The surface covered on the target, RQC P-site tRNA stabilizing factor, ran across strands bearing both hydrophobic and charged side chains, a loop rich in basic residues, and part of a helix. The binder was a nanobody.

Target sequence: MRLDKYLKVSRIIKRRPVAKEVADKGRIKVNGVLAKSSTDLKINDQVEIRFGNKILTVRVLEMKDSTKKEDATKMYDIIKETRVESNEEA

Starting nanobody: QVQLQESGGGLVQAGDSLRLSCTTSGSTFSDYNMGWFRQAPGEEREFGASIRGDGRTSYADSVKGRFTISRDNAKNTVYLQMNSLKAEDTAVYYCAAYGGDYGHDFLIEVYWGQGTQVTVSS

Every structure and every change in binding described here was computed, not measured. Numbering ran sequentially along each chain and followed no antibody scheme. Each mutant was made from the parent sequence, the best nanobody at that point, and a mutation was carried forward only where stated.

I108F altered a CDR3 isoleucine that shared a backbone hydrogen bond with target I12 and rested against I12, L56 and Y76. With this mutation, affinity was predicted to decrease. The phenylalanine kept those contacts and reached target I78, and binder F47 gained a backbone bond to target I79. The contacts did not explain the loss, though the ring may have been too bulky.

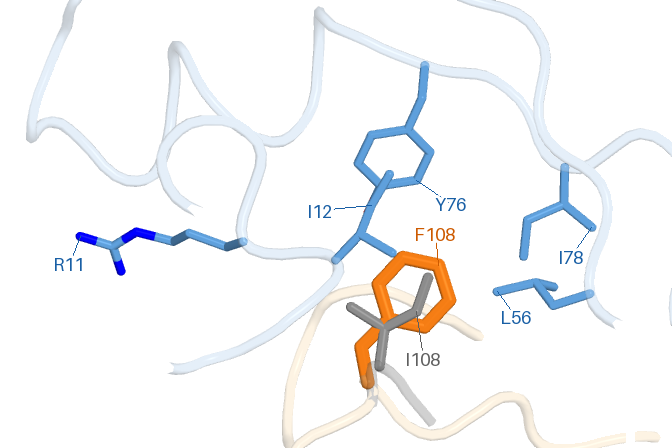
I108F, with the old side chain gray, the new one orange, and target I12, L56, Y76 and I78 blue. Each close-up shows one of several predicted models, with close polar atoms joined by dashes; the discussion ignores those that don't recur across predictions.

L107E put a charge in place of the CDR3 leucine that lay against target I12, F51 and L56. What it did, basically, was reduce predicted binding. The glutamate retained only F51, and probably suited this hydrophobic patch poorly because a carboxylate is costly to take out of water.

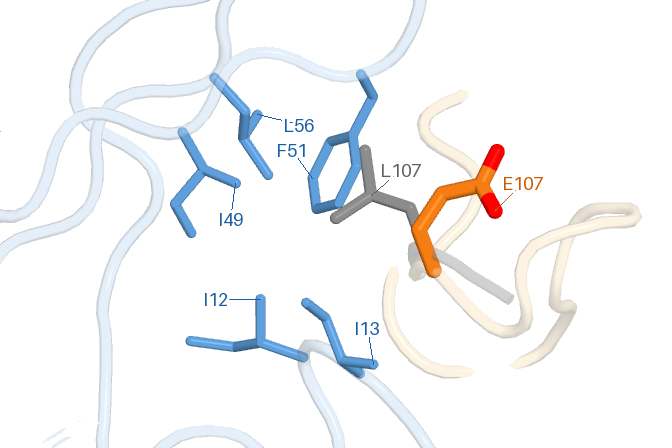
L107E beside target I12, F51 and L56.

G99H added a side chain to a CDR3 glycine that only grazed target K69, T73 and Y76. As a result, computed affinity fell sharply. The mutant could not be placed reliably on the target, so its contacts were unknown. The loop may have needed glycine's small size or backbone freedom.

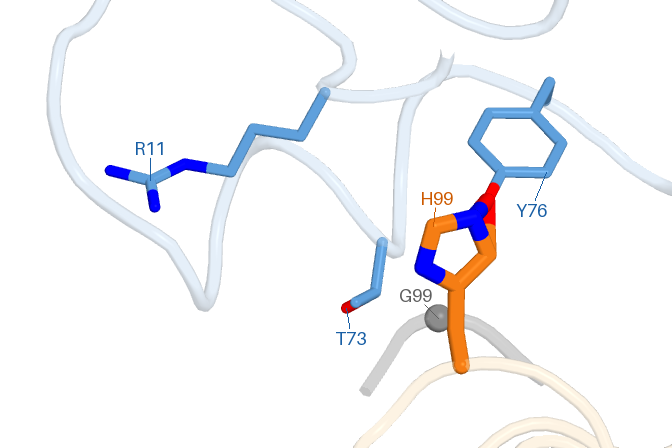
G99H with target R11, T73 and Y76.

Y102I replaced a CDR3 tyrosine that hydrogen-bonded to the backbone of target R11 and touched R11, I13 and K14. Relative to the parent sequence, the modelled association hardly changed. The isoleucine merely brushed R11 and K14, suggesting that the tyrosine's contacts had contributed little on balance.

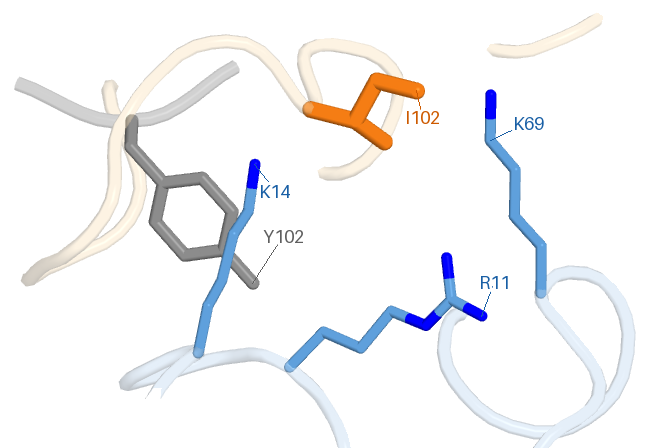
Y102I near target R11, K14 and K69, with the old binder overlaid on the new pose.

F106G removed a CDR3 ring that leaned on target K14, R15 and V18, from a residue whose backbone bonded to that of K14. The predicted verdict was beneficial, and this mutant became the parent sequence. The glycine kept only the backbone bond, and binder Y98 lost its hydrogen bond to target D77. Lost contacts could not account for a gain; perhaps glycine let the loop pair with the target under less strain.

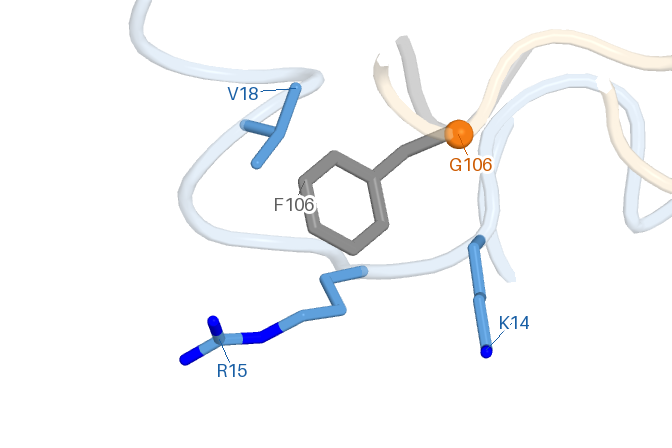
F106G alongside target K14, R15 and V18.

I108V shortened the isoleucine that, in the new parent sequence, contacted target I12, L56, Y76 and I78 and paired with the I12 backbone. After this mutation, affinity was expected to increase, and it joined F106G in the parent sequence. The valine touched only I12 and kept the backbone bond. Binder Y98 regained its bond to target D77, while binder Y102 lost its bond to target R11. Given the phenylalanine result, a smaller β-branched side chain plausibly fitted more easily while still favoring an extended backbone.

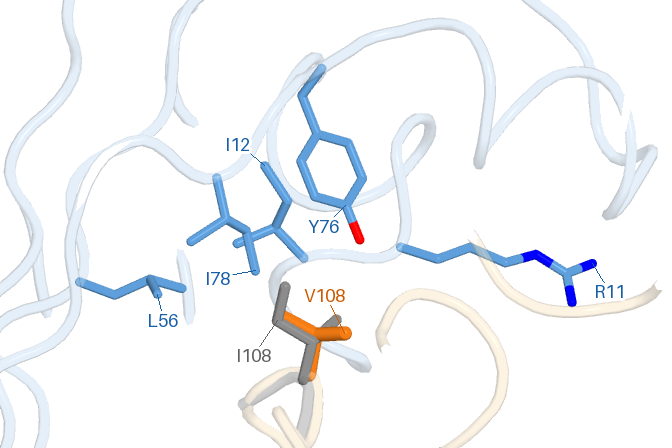
I108V among target I12, L56, Y76 and I78.

G100H changed a CDR3 glycine whose backbone hydrogen-bonded to target K69. In essence, it left predicted binding as it was. The histidine bonded to K69 and lay against it, and binder R52 and D54 formed salt bridges with target D77 and K74, respectively. Losses elsewhere, including the bond from binder Y98 to target D77, may have offset these gains.

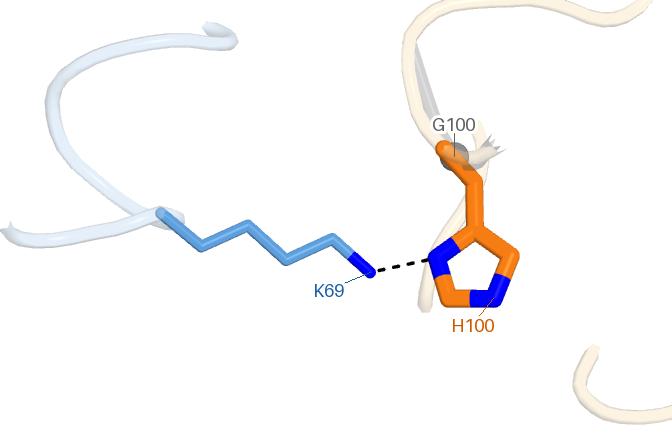
G100H next to target K69.

S58N enlarged a CDR2 serine that hydrogen-bonded to target D77. Following the mutation, computed affinity held. The asparagine also bonded to D77, apparently doing the same job. New bonds from binder R52 to target D77 and the backbone of T73 and Y76 brought no evident benefit.

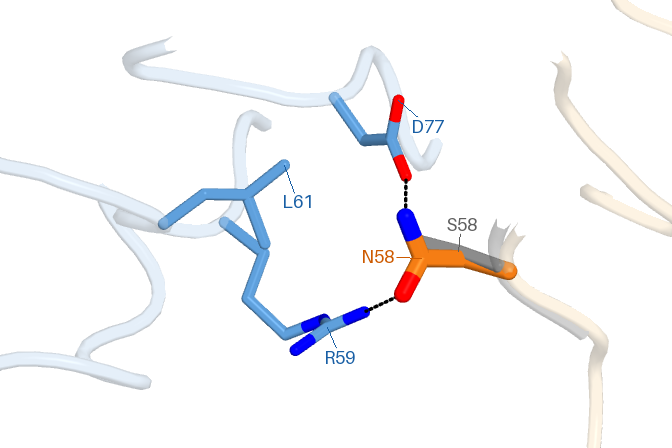
S58N with target R59, L61 and D77.

G100L placed a hydrophobic side chain on the glycine whose backbone bonded to target K69. Compared with the parent sequence, it did not appreciably alter the predicted association. The leucine traded that bond for packing against K69. Unlike its neighbor at 99, this position seemed to have room for a large residue.

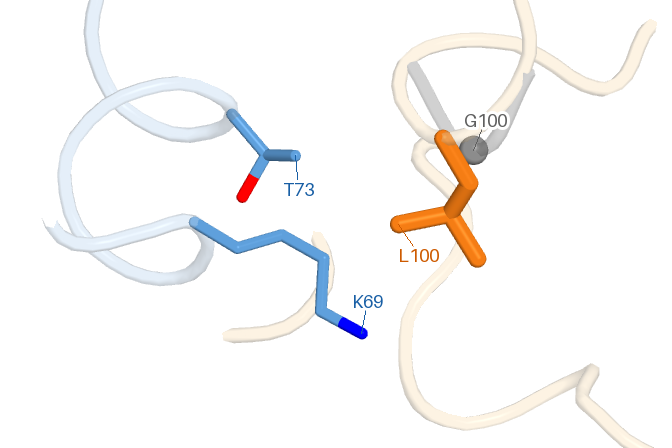
G100L near target K69 and T73.

Y102I was tried again in the updated parent sequence, where the tyrosine simply rested on target R11 and K14. The computed effect was inconsequential. The isoleucine touched both residues too, so an aromatic ring appeared unnecessary for lying along these long side chains.

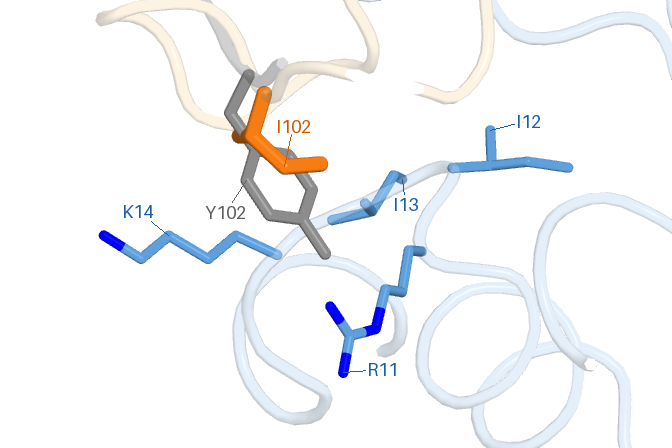
Y102I beside the target loop from R11 to K14.

Y98D put an acid in place of the CDR3 tyrosine that sat against target Y76 and I78 and hydrogen-bonded to D77. With aspartate there, affinity was predicted to stay put. It still touched Y76 and I78 but now bonded to Y76. New salt bridges, from binder R52 to target D77 and binder D101 to target K69, may have made up for the missing ring.

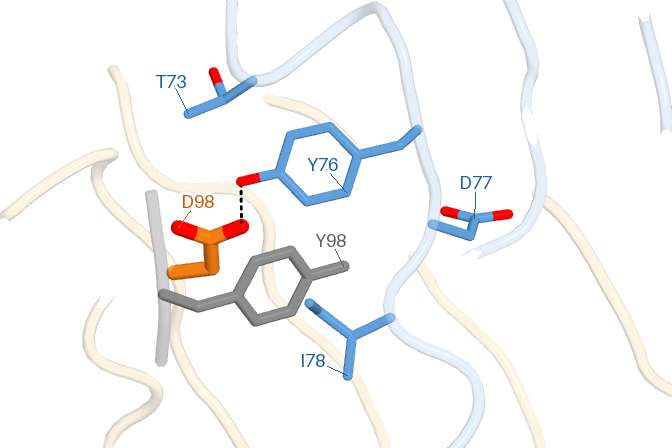
Y98D with target Y76, D77 and I78.

S58E introduced a negative charge at the serine bonded to target D77. Basically, it left modelled binding unchanged. The glutamate lay against target L61 and D77, bringing two acids close together. The added packing may have balanced their repulsion.

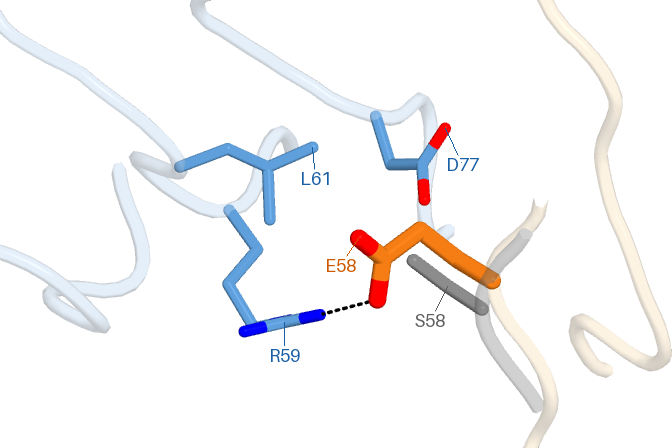
S58E near target R59, L61 and D77.

L107Y swapped the leucine on target I12, F51 and L56 for an aromatic residue. As a result, predicted affinity decreased. The tyrosine touched I13 and F51 but, like glutamate, gave up I12 and L56. The patch seemed to select for leucine's branched shape as well as its hydrophobicity.

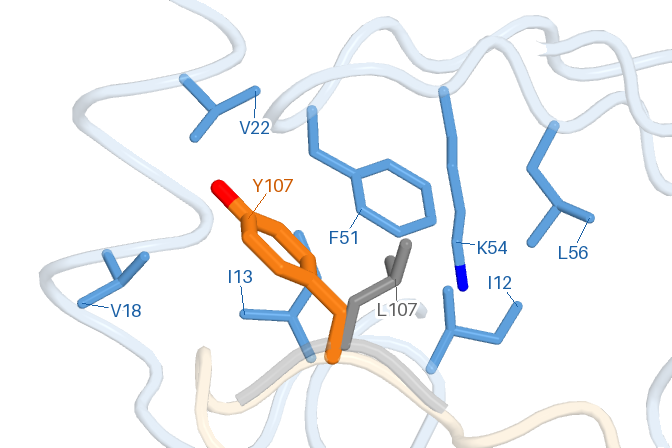
L107Y among target I12, I13, F51 and L56.

V110W enlarged a CDR3 valine that touched target E81. Relative to the parent sequence, it weakened the computed association. The tryptophan reached both I78 and E81, but binder L107 lost contact with target L56. The indole may have crowded that leucine out of position.

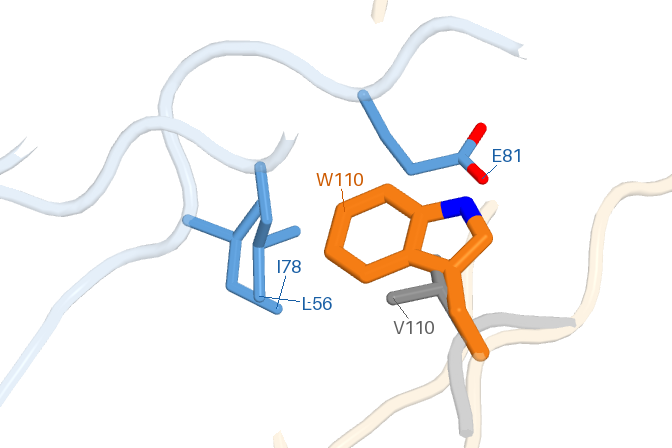
V110W with target L56, I78 and E81.

V110T gave the same valine, next to target E81, a polar replacement of similar size. The predicted verdict was neutral. The threonine only skimmed I78 and E81, and binder R52 gained a salt bridge to target D77. Close packing at position 110 appeared to matter little.

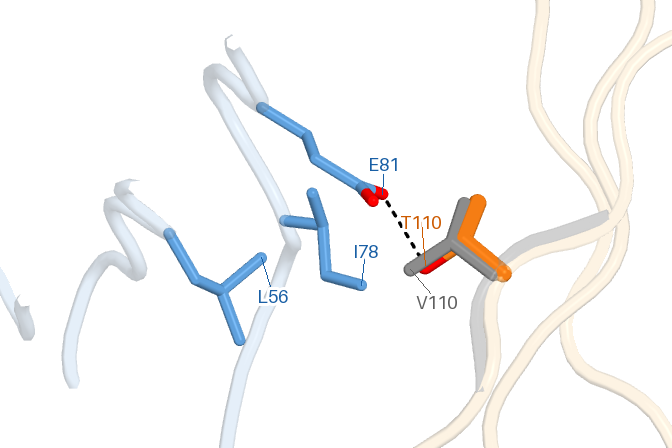
V110T beside target L56, I78 and E81.

S50H put a ring on another CDR2 serine that hydrogen-bonded to target D77. In this case, affinity was expected to drop. The histidine kept a bond to D77, pressed against D77 and I78, and bonded to the I78 backbone. The richer contacts left the result unexplained, although fitting a bulky polar ring against the strand may have carried a cost.

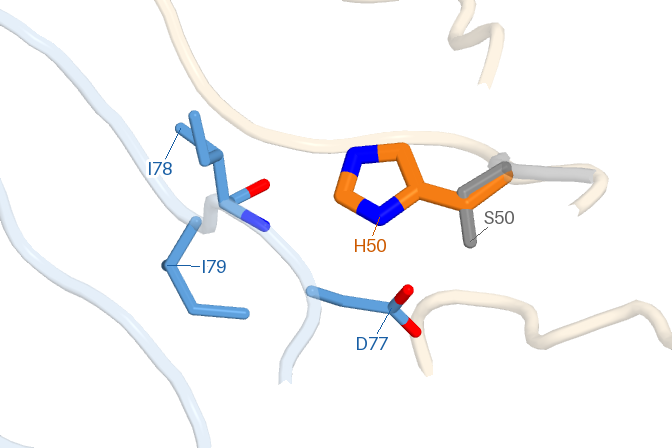
S50H alongside target D77, I78 and I79.

S50N replaced that serine's hydroxyl, the partner of target D77, with an amide group. Its net effect was to leave predicted binding about where it was. The asparagine touched D77 but bonded to the I78 backbone instead, and binder Y98 switched its bond likewise. A modest polar residue could apparently exchange partners here at little cost.

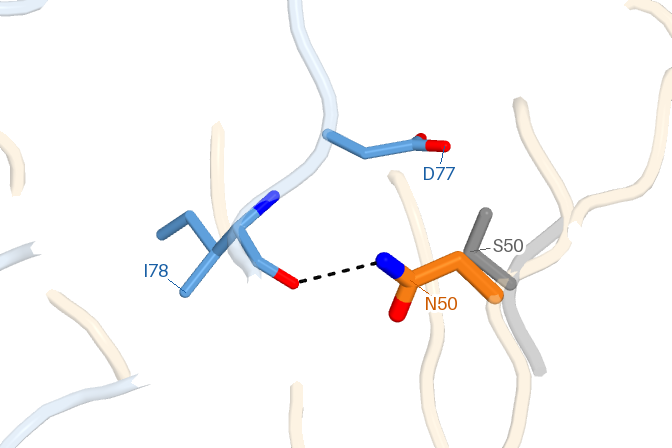
S50N with target D77 and I78.

V108P changed the valine that touched target I12 and paired with its backbone. As a result, modelled affinity fell steeply. The proline contacted target I12 and L56 and made a backbone bond to K54, but the pairing with I12 vanished, as did the bonds from binder G106 to target K14 and binder G100 to target K69. Proline has no amide hydrogen to donate and restricts the backbone, which probably unzipped CDR3 from the target loop.

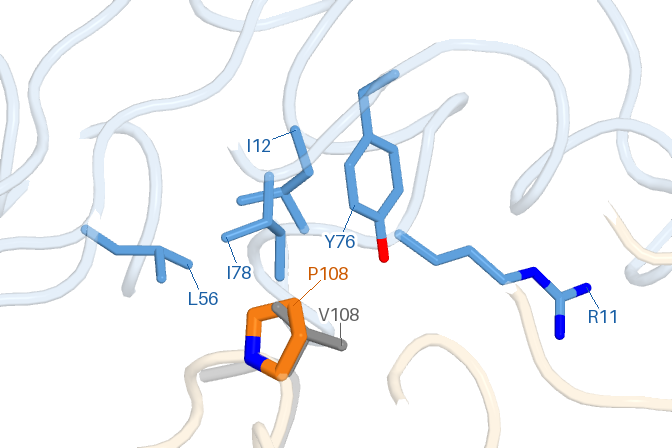
V108P near target R11, I12 and L56.

V110L lengthened the valine lying against target E81. Set against the parent sequence, the predicted association was much the same. The leucine reached target I78 as tryptophan had, yet binder L107 stayed on target L56, suggesting room for moderate growth.

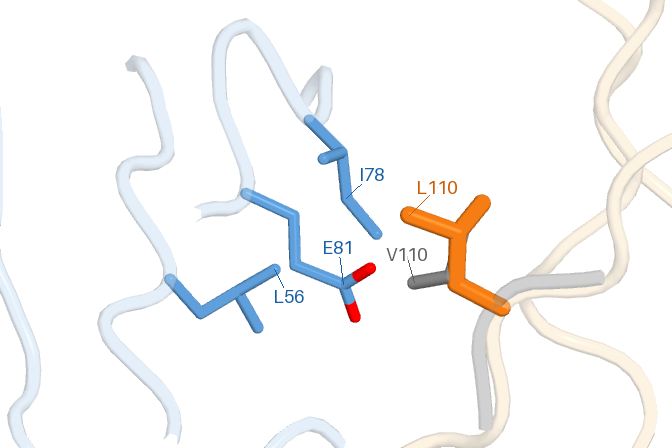
V110L among target L56, I78 and E81.

The best design overall carried F106G and I108V. It was predicted to bind far better than the starting nanobody, and its interface was modelled with confidence.

Final nanobody: QVQLQESGGGLVQAGDSLRLSCTTSGSTFSDYNMGWFRQAPGEEREFGASIRGDGRTSYADSVKGRFTISRDNAKNTVYLQMNSLKAEDTAVYYCAAYGGDYGHDGLVEVYWGQGTQVTVSS

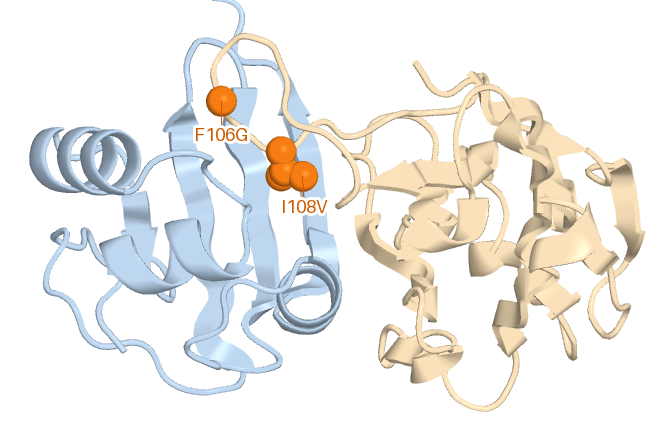
The final complex, with the target pale blue, the binder pale orange, and the F106G and I108V positions as orange spheres.

For this target, the predictions favored an interface carried by CDR3 positions 106 to 108: glycine at 106 paired with the backbone of target K14, leucine at 107 on target I12, F51 and L56, and a compact valine at 108 paired with target I12. They also favored glycine at binder 99 and a small polar residue at binder 50, facing target D77. Binder positions 58, 98, 100 and 102 tolerated the mutations tried without gaining from them, and 110 accepted small or medium side chains. Binder F37 and F47 covered target I78 and I79, while binder E44, R56 and W112 met target K80, E62 and E81, respectively, but these contacts went untested.

The changes to avoid, by these predictions, were proline at binder 108, an acid or aromatic ring at 107, and bulky rings at 50, 99, 108 and 110. Extra contacts were a poor guide, since both predicted gains came from trimming a side chain while keeping its backbone hydrogen bond.